# Mutating a minibinder against a Legionella universal stress protein

The target was a universal stress protein from Legionella.

Target sequence: MKHEHIVVAMDESDCSTLALNEAIKLTQELKAKLHVIHVVDETIFNQVDEYVEFDWLWNAHREFGKKILEKAEDRLRSEKFDFATHLIELKPNEGRLAEKIVTAAQSLRADLLVIGTHGRKGFSRLFLGSVAEKVIRTATMPVLLVREQKT

Starting binder sequence: SSLANGERVAGLSYADVQDILEKGFLDFEEMKRYSYDVLVKNGISEEDAQEIIDAVAAEVDEDMPNASMRFIIALLRALKRRQ

Predicted starting complex, target first:
């Protein structure tokens, strides 16, 4: 198997930070290009009908997503491999978050998709988070699941 | 129209929301505590602020995708219902 493009999906969680660390290691070893994506999910606003401005909340959401990618870029600046970051918007008619992650990875020609197993944390939760589970069901490329290992 | 840059949504400024989200980036418990402080600073009683935060936190599973933003949405809804 040849890994020319590795995609890692980031959110605000510790699990996705661990996923980034693993993706960095693999990118170095395989001499690949690393793509860091974050999906800004517009669909979470579907039932927001009485706020002053949808644009206000959407901009806050986008700005927060930009900060996630900026932290990843800061982490990656010292690395000796090619990388790029991608802020991706999920529109209401584009399916769900997991599907958008997979299609973004496909568009970037990912040979490997790296994701965390959960959103935030949950030491008592050893099963997969809902997004990771859906990604596995729909992915068309190998998926590496990264989990925090604490006992 | 333009973003509500200096405007408040349900009593919270854009800066308040950004600061709350940044705390959530670090730790969901920090986000809840900071949100409580912001509500009290904005004139909500300590008892009411705690009740609001508890109700909003019960609505949002921190393991959900976009948990911090979901918390903000729920918080703004709760505040709007009071005002």
């Amino acid at each position: 198997m040849k890994h020319e493009h590795i995609v890692v999906a980031m959110d605000e969680s510790d699990c996705s930070t661990l996923a980034l660390n693993e993706a960095i290691k693999l990118t170095q070893e395989l001499k690949a290009k690393l793509h860091v994506i974050h999906v800004v999910d517009e669909t979470i606003f579907n039932q927001v009908d009485e706020y002053v401005e949808f644009d206000w909340l959407w901009n806050a959401h986008r700005e927060f997503g930009k900060k996630i990618l900026e932290k990843a870029e800061d982490r990656l600046r010292s690395e000796k491999f090619d990388f790029a970051t991608h802020l991706i918007e999920l529109k209401p008619n584009e399916g769900r978050l997991a599907e958008k992650i997979v299609t973004a990875a496909q568009s970037l020609r990912a040979d490997l998709l790296v994701i965390g197993t959960h959103g935030r944390k949950g030491f008592s939760r050893l099963f997969l988070g809902s997004v990771a589970e859906k990604v596995i069901r729909t992915a068309t490329m190998p998926v590496l699941l990264v989990r925090e290992q604490k006992t | 129209s333009s973003l509500a840059n200096g405007e408040r949504v349900a009593g919270l400024s854009y800066a308040d929301v950004q600061d709350i989200l940044e705390k959530g980036f670090l730790d969901f418990e920090e986000m809840k505590r900071y949100s409580y402080d912001v509500l009290v600073k904005n004139g909500i009683s300590e008892e009411d602020a705690q009740e609001i935060i508890d109700a909003v936190a019960a609505e949002v599973d921190e393991d959900m995708p976009n948990a911090s933003m979901r918390f903000i949405i729920a918080l703004l809804r709760a505040l709007k219902r009071r005002q």

All structures and binding outcomes here were predicted by computation, not measured in experiments.

## V17Y and A74L

The first candidate, with V17Y and A74L, was predicted to bind much worse than the starting design. Binder Val17, in helix 1, had rested against target Trp56, while Ala74 in helix 4 had no stable target contact. The candidate could not be placed reliably, leaving it unclear which larger side chain was responsible.

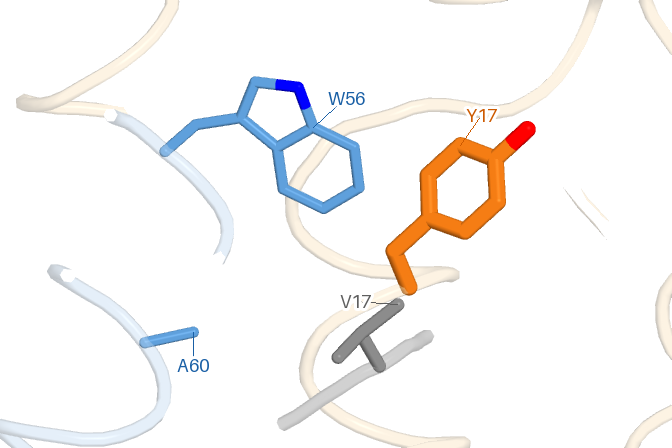
V17Y near target Trp56 and Ala60, with the old side chain gray, the new one orange and target residues blue. Each close-up shows one of several predicted models, with close polar atoms joined by dashes; only those that persist from model to model count as bonds in the text.

## S13T and N66Y

With S13T and N66Y, computed binding went up sharply. Binder loop position 13 only grazed target Trp56, before and after. In another loop, Asn66 had touched target Ile44, whereas Tyr66 packed against target Val39, Asp41, Ile44, His61 and Leu97 and hydrogen-bonded to the Val39 backbone. A broad ring tipped with a hydroxyl probably suited this partly polar site, although the mutation was not tested alone. This candidate became the parent sequence.

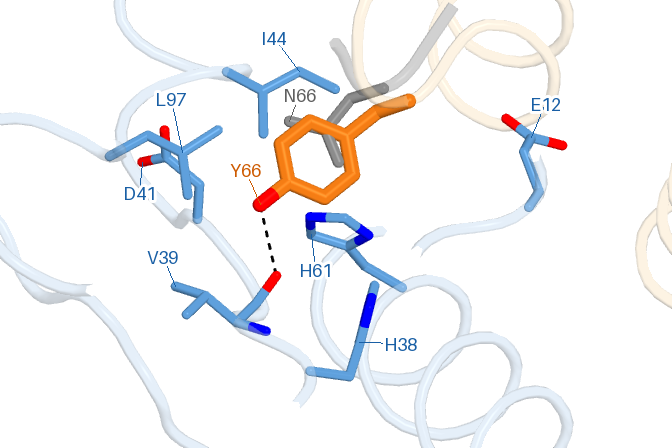
N66Y among target Val39, Asp41, Ile44, His61 and Leu97.

## D63P and S68V

D63P and S68V made the design far less likely to bind, by the model, and were discarded. Binder Ser68, in helix 4, had hydrogen-bonded to target Glu12 through both backbone and side chain, while loop residue Asp63 only brushed target His118 and Lys121. Valine lacks a hydroxyl and proline restricts the backbone, so either could have hurt, but no dependable pose emerged to show how.

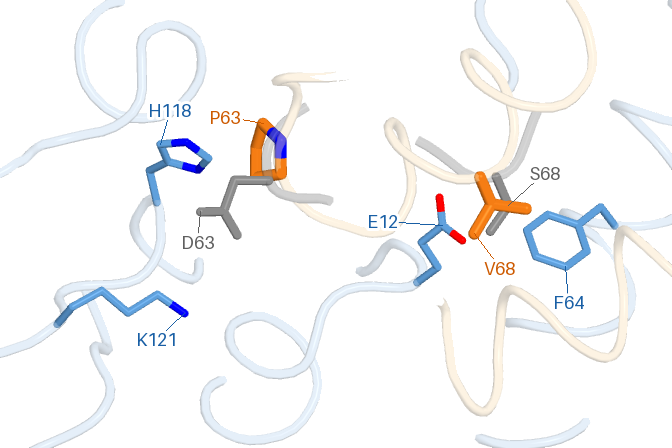
D63P and S68V overlaid on the parent pose, near target Glu12, Phe64, His118 and Lys121.

## Q18M

The Q18M candidate was expected to be a stronger binder. In helix 1 of the parent sequence, Gln18 scarcely reached target Ala60 and Glu63; Met18 packed against both and against Lys67. Its flexible, nonpolar chain probably suited alanine and the carbon stems of the charged residues. The mutation was carried forward.

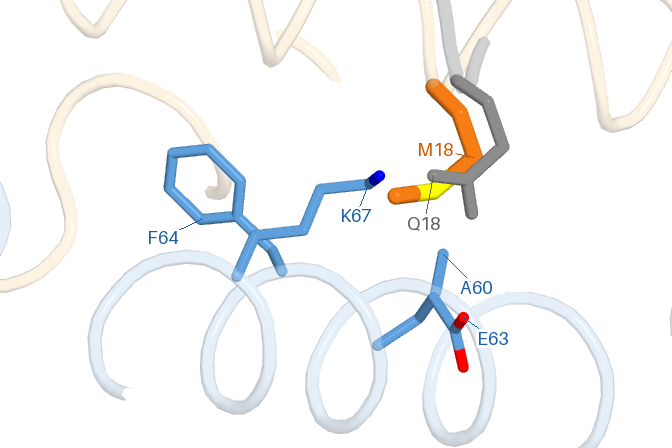
Q18M beside target Ala60, Glu63, Phe64 and Lys67.

## E7L and Y14R

Computed binding went down with E7L and Y14R, and neither was kept. Leu7 removed a binder loop charge close to the similarly negative target Glu53. However, binder Tyr14 in helix 1 had covered target Trp56, Asn59 and Ala60, hydrogen-bonding to the backbone of the latter two, and Arg14 retained only Trp56. That loss probably outweighed any relief of repulsion.

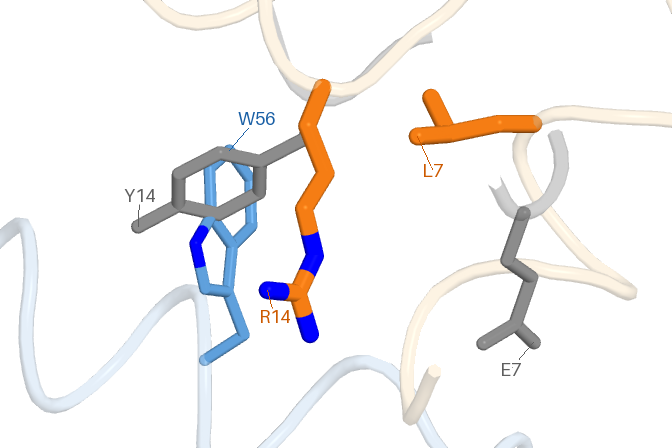
Y14R and E7L with target Trp56, the old binder overlaid on the new pose.

## Y66T and I73W

Pairing Y66T with I73W gave a candidate predicted to bind far worse, so the parent sequence stood. Of the tyrosine's target partners, Thr66 kept only Asp41. Trp73 in helix 4 added target Val52 and Leu57 to the isoleucine's contacts, but binder Tyr14 lost its hydrogen bonds. The missing ring, the added bulk or both could have been responsible.

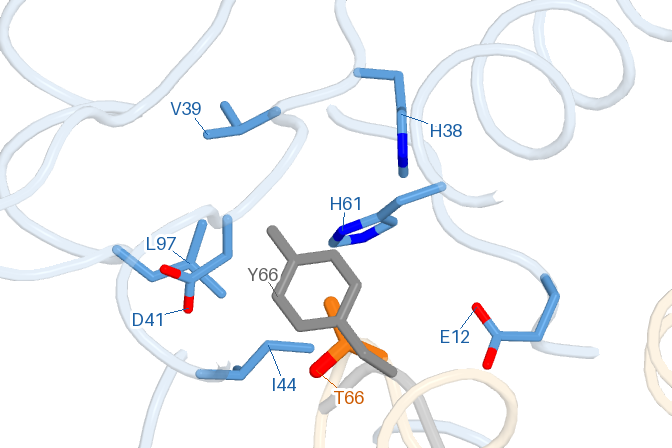
Y66T among target Val39, Asp41, Ile44 and His61.

## E7K and F25L

With E7K and F25L, the design was more likely to bind, by the model. Binder Lys7 formed a salt bridge with target Glu53, turning repulsion into attraction. In helix 1, Leu25 kept the phenylalanine's contacts with target Phe64 and Ile68 but gave up Lys67 and Lys71. The charge reversal offered a plausible explanation, though its effect was not isolated. Both mutations entered the parent sequence.

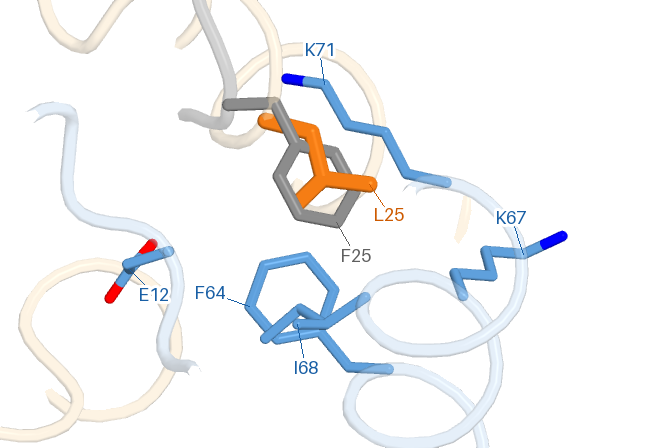
F25L near target Phe64, Lys67, Ile68 and Lys71.

## L3K

L3K left computed binding about the same and was not adopted. Binder loop residue Leu3 had touched target Asp55, but lysine found no steady partner despite its complementary charge. The original contact apparently mattered little.

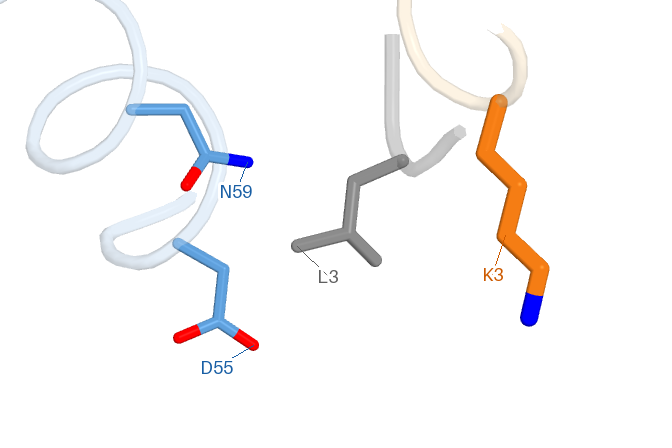
L3K near target Asp55 and Asn59.

## Y14E and Y66N

The candidate with Y14E and Y66N was expected to be a weaker binder and was set aside. Binder Glu14 still touched target Trp56 and hydrogen-bonded to Asn59, but lost the bonds to the target backbone. Binder Asn66 reached only target Ile44. Both sites lost aromatic packing, and their contributions could not be separated.

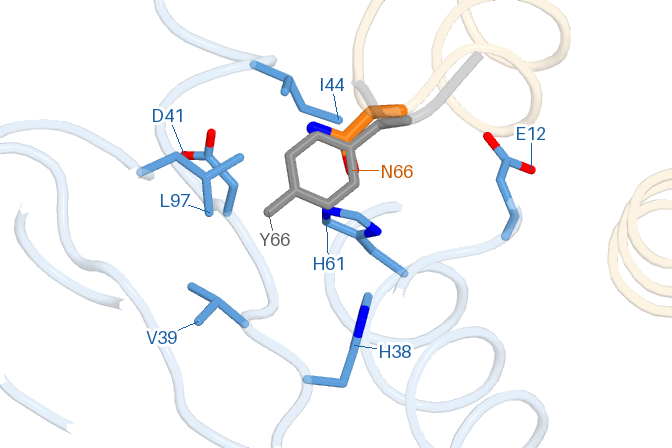
Y66N among target Val39, Asp41, Ile44 and Leu97.

## D63S and I72V

With D63S and I72V, the design was predicted to bind about as well as before, and neither was retained. Binder Ser63 lost the aspartate's hydrogen bond to the target Lys121 backbone and its packing against Phe123. In helix 4, Val72 lost a glancing contact with target Leu57. These interactions seemed dispensable.

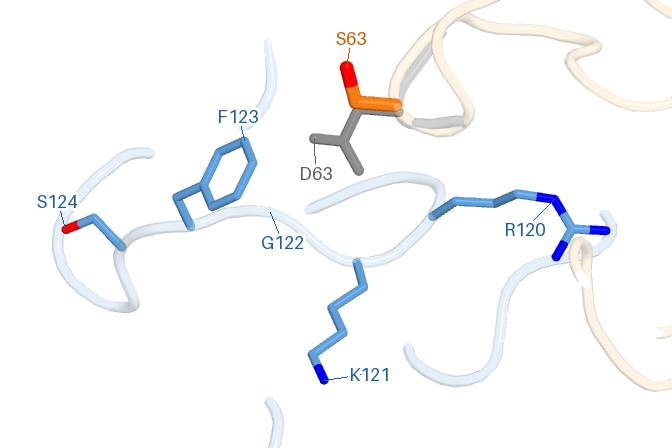
D63S beside target Lys121 and Phe123.

## F28Y

F28Y made little difference to computed binding and was not kept. Either ring, projecting from binder helix 2, lay against target Arg120, and the added hydroxyl found no hydrogen-bond partner on the target.

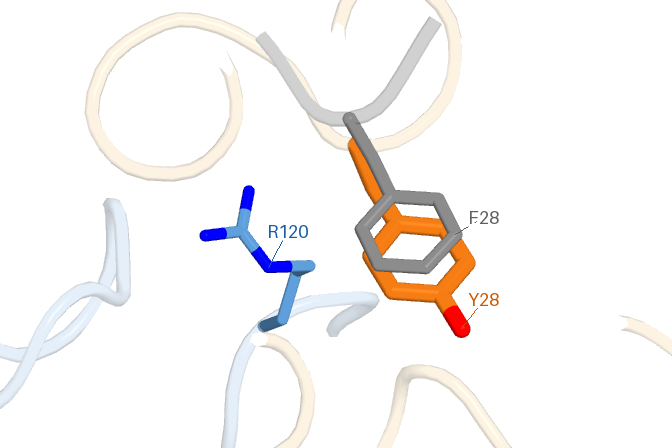
F28Y beside target Arg120.

## T13S and Y14R

T13S and Y14R left the design less likely to bind, by the model, and were dropped. Binder position 13 lost only a faint touch on target Trp56. Arg14 kept its Trp56 contact and gained a salt bridge to target Glu53, but again lost Asn59 and Ala60. The new charge pair apparently could not replace the tyrosine's fit against that helix.

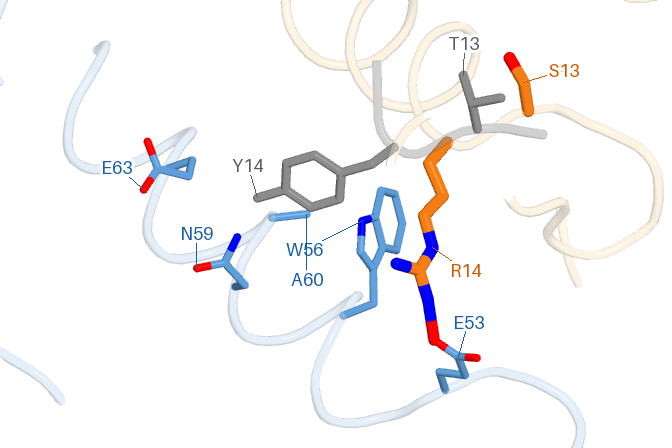
Y14R and T13S near target Glu53, Trp56, Asn59 and Ala60.

## R81Y

The R81Y candidate was expected to bind much like the parent sequence, which stayed in place. Neither side chain at this position in binder helix 4 made a lasting target contact.

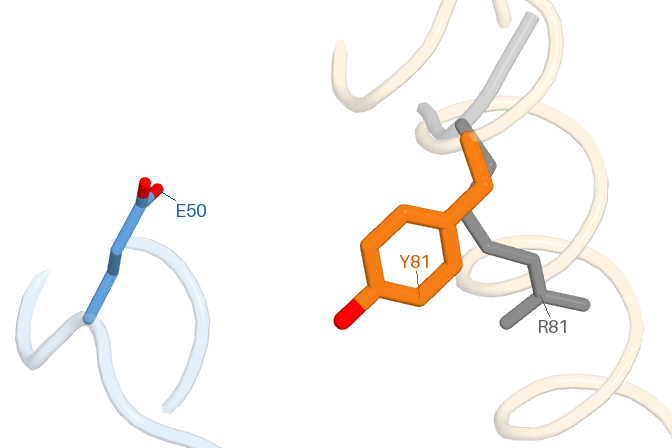
R81Y with target Glu50.

## S68W

S68W lowered computed binding and was rejected. Binder Trp68 packed against target Glu12, Phe64 and Arg120 and kept its backbone hydrogen bond to Glu12, but the side-chain bond disappeared. So did the bond from the binder Gly24 backbone to target Arg120. As with the earlier valine candidate, the result suggested a preference for a small hydrogen-bond donor.

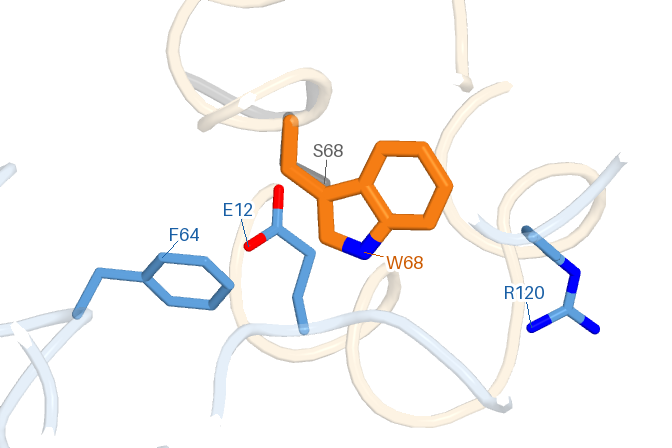
S68W among target Glu12, Phe64 and Arg120.

## L3G and I73L

Predicted binding held roughly steady with L3G and I73L, and neither was carried forward. Binder Gly3 lost the contact with target Asp55. Leu73 kept target Ile44 and Phe45 and added Leu57, suggesting that this hydrophobic patch accepted either aliphatic shape.

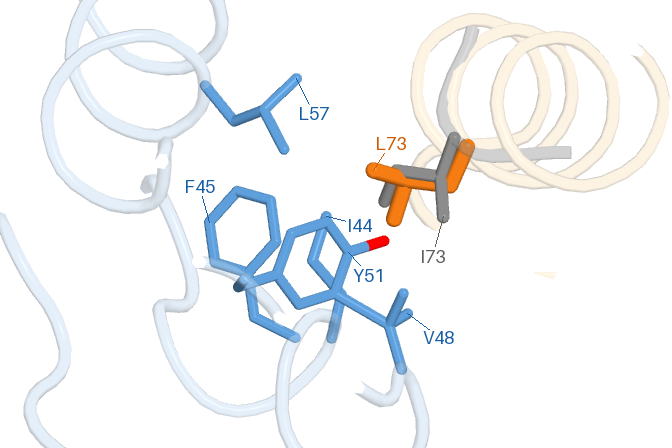
I73L near target Ile44, Phe45 and Leu57.

## F28N

The F28N candidate was about as likely to bind as the parent sequence, by the model, and did not replace it. Binder Asn28 still lay against target Arg120 and added a hydrogen bond, while binder Gly24 lost its own bond to that arginine. The changes may have offset each other.

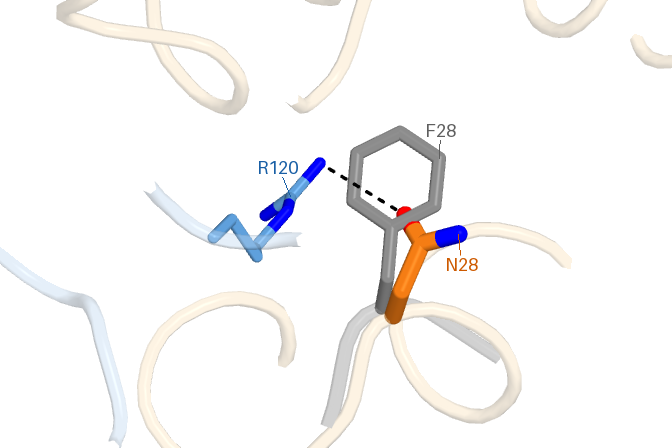
F28N beside target Arg120.

## L21W

Computed binding fell steeply with L21W, which was discarded. Binder Leu21 in helix 1 had rested on target Phe64. Tryptophan added packing against target Lys67 and Ile68 and a hydrogen bond to Glu12, yet binder Tyr14 lost its bonds to the target backbone. The larger ring may have shifted helix 1, gaining local contacts at the expense of the overall fit.

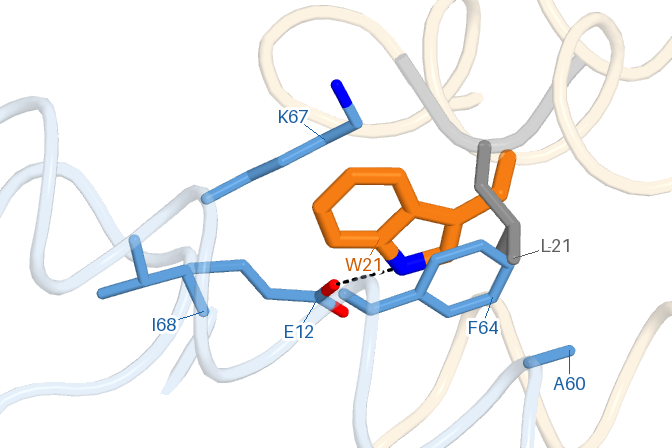
L21W among target Glu12, Phe64, Lys67 and Ile68.

## V9K and Y66S

The candidate combining V9K and Y66S was predicted to bind worse and was not adopted. Binder loop residue Val9 had packed against target Glu53 and Trp56, whereas Lys9 held neither. Ser66 kept only target Ile44. Either loss could have contributed, though every candidate that removed Tyr66 had fared worse.

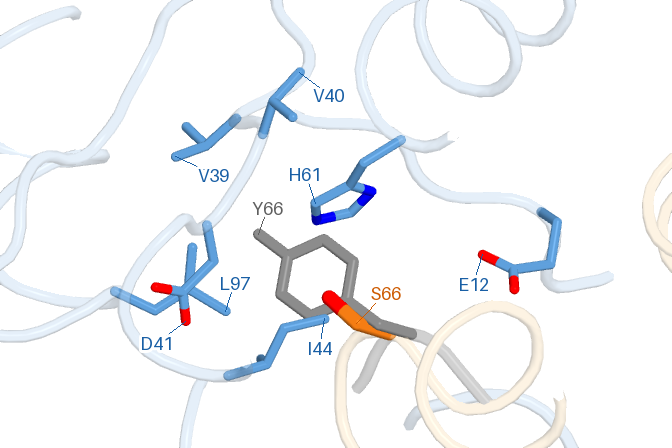
Y66S among target Val39, Asp41, Ile44 and His61.

## R70G

R70G left expected binding essentially unchanged and was not kept. Glycine removed a contact between binder helix 4 and target Ile44, and neighbouring binder Met69 lost some packing too. The contacts did not explain why this cost so little.

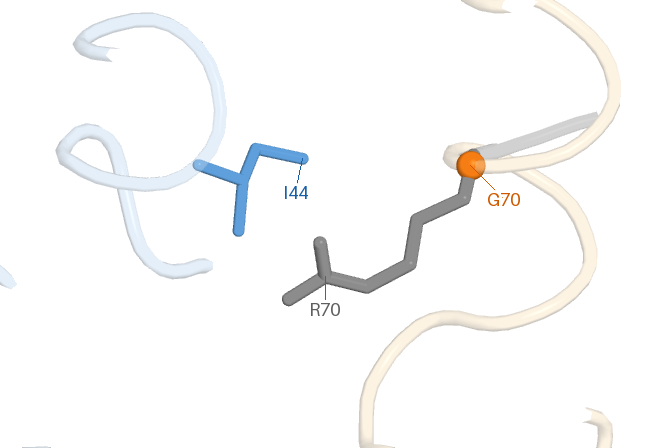
R70G beside target Ile44.

## The final design: E7K, S13T, Q18M, F25L and N66Y

The best design was the parent sequence established by E7K and F25L. It had a confidently modelled interface and was predicted to bind far better than the start.

Final sequence: SSLANGKRVAGLTYADVMDILEKGLLDFEEMKRYSYDVLVKNGISEEDAQEIIDAVAAEVDEDMPYASMRFIIALLRALKRRQ

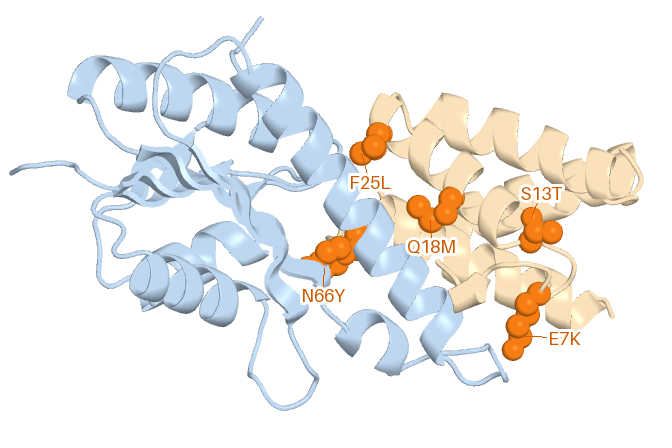
The final complex, with the target pale blue, the binder pale orange and mutated side chains as orange spheres.

The predictions favored tyrosines at binder positions 66 and 14, each combining packing with hydrogen bonds to the target backbone, at Val39 and Asp41 for the former and Asn59 and Ala60 for the latter. Both were varied only alongside other mutations. The predictions also favored a small Ser68 at target Glu12, Met18 across target Ala60, Glu63 and Lys67, a moderately sized Leu21 on target Phe64, and probably a positive residue at position 7 facing target Glu53.

Binder positions 3, 28, 70 and 81 tolerated the mutations tried. The changes to avoid, by the model, were replacing either key tyrosine and placing tryptophan at positions 21 or 68, where extra contacts came with the loss of existing hydrogen bonds.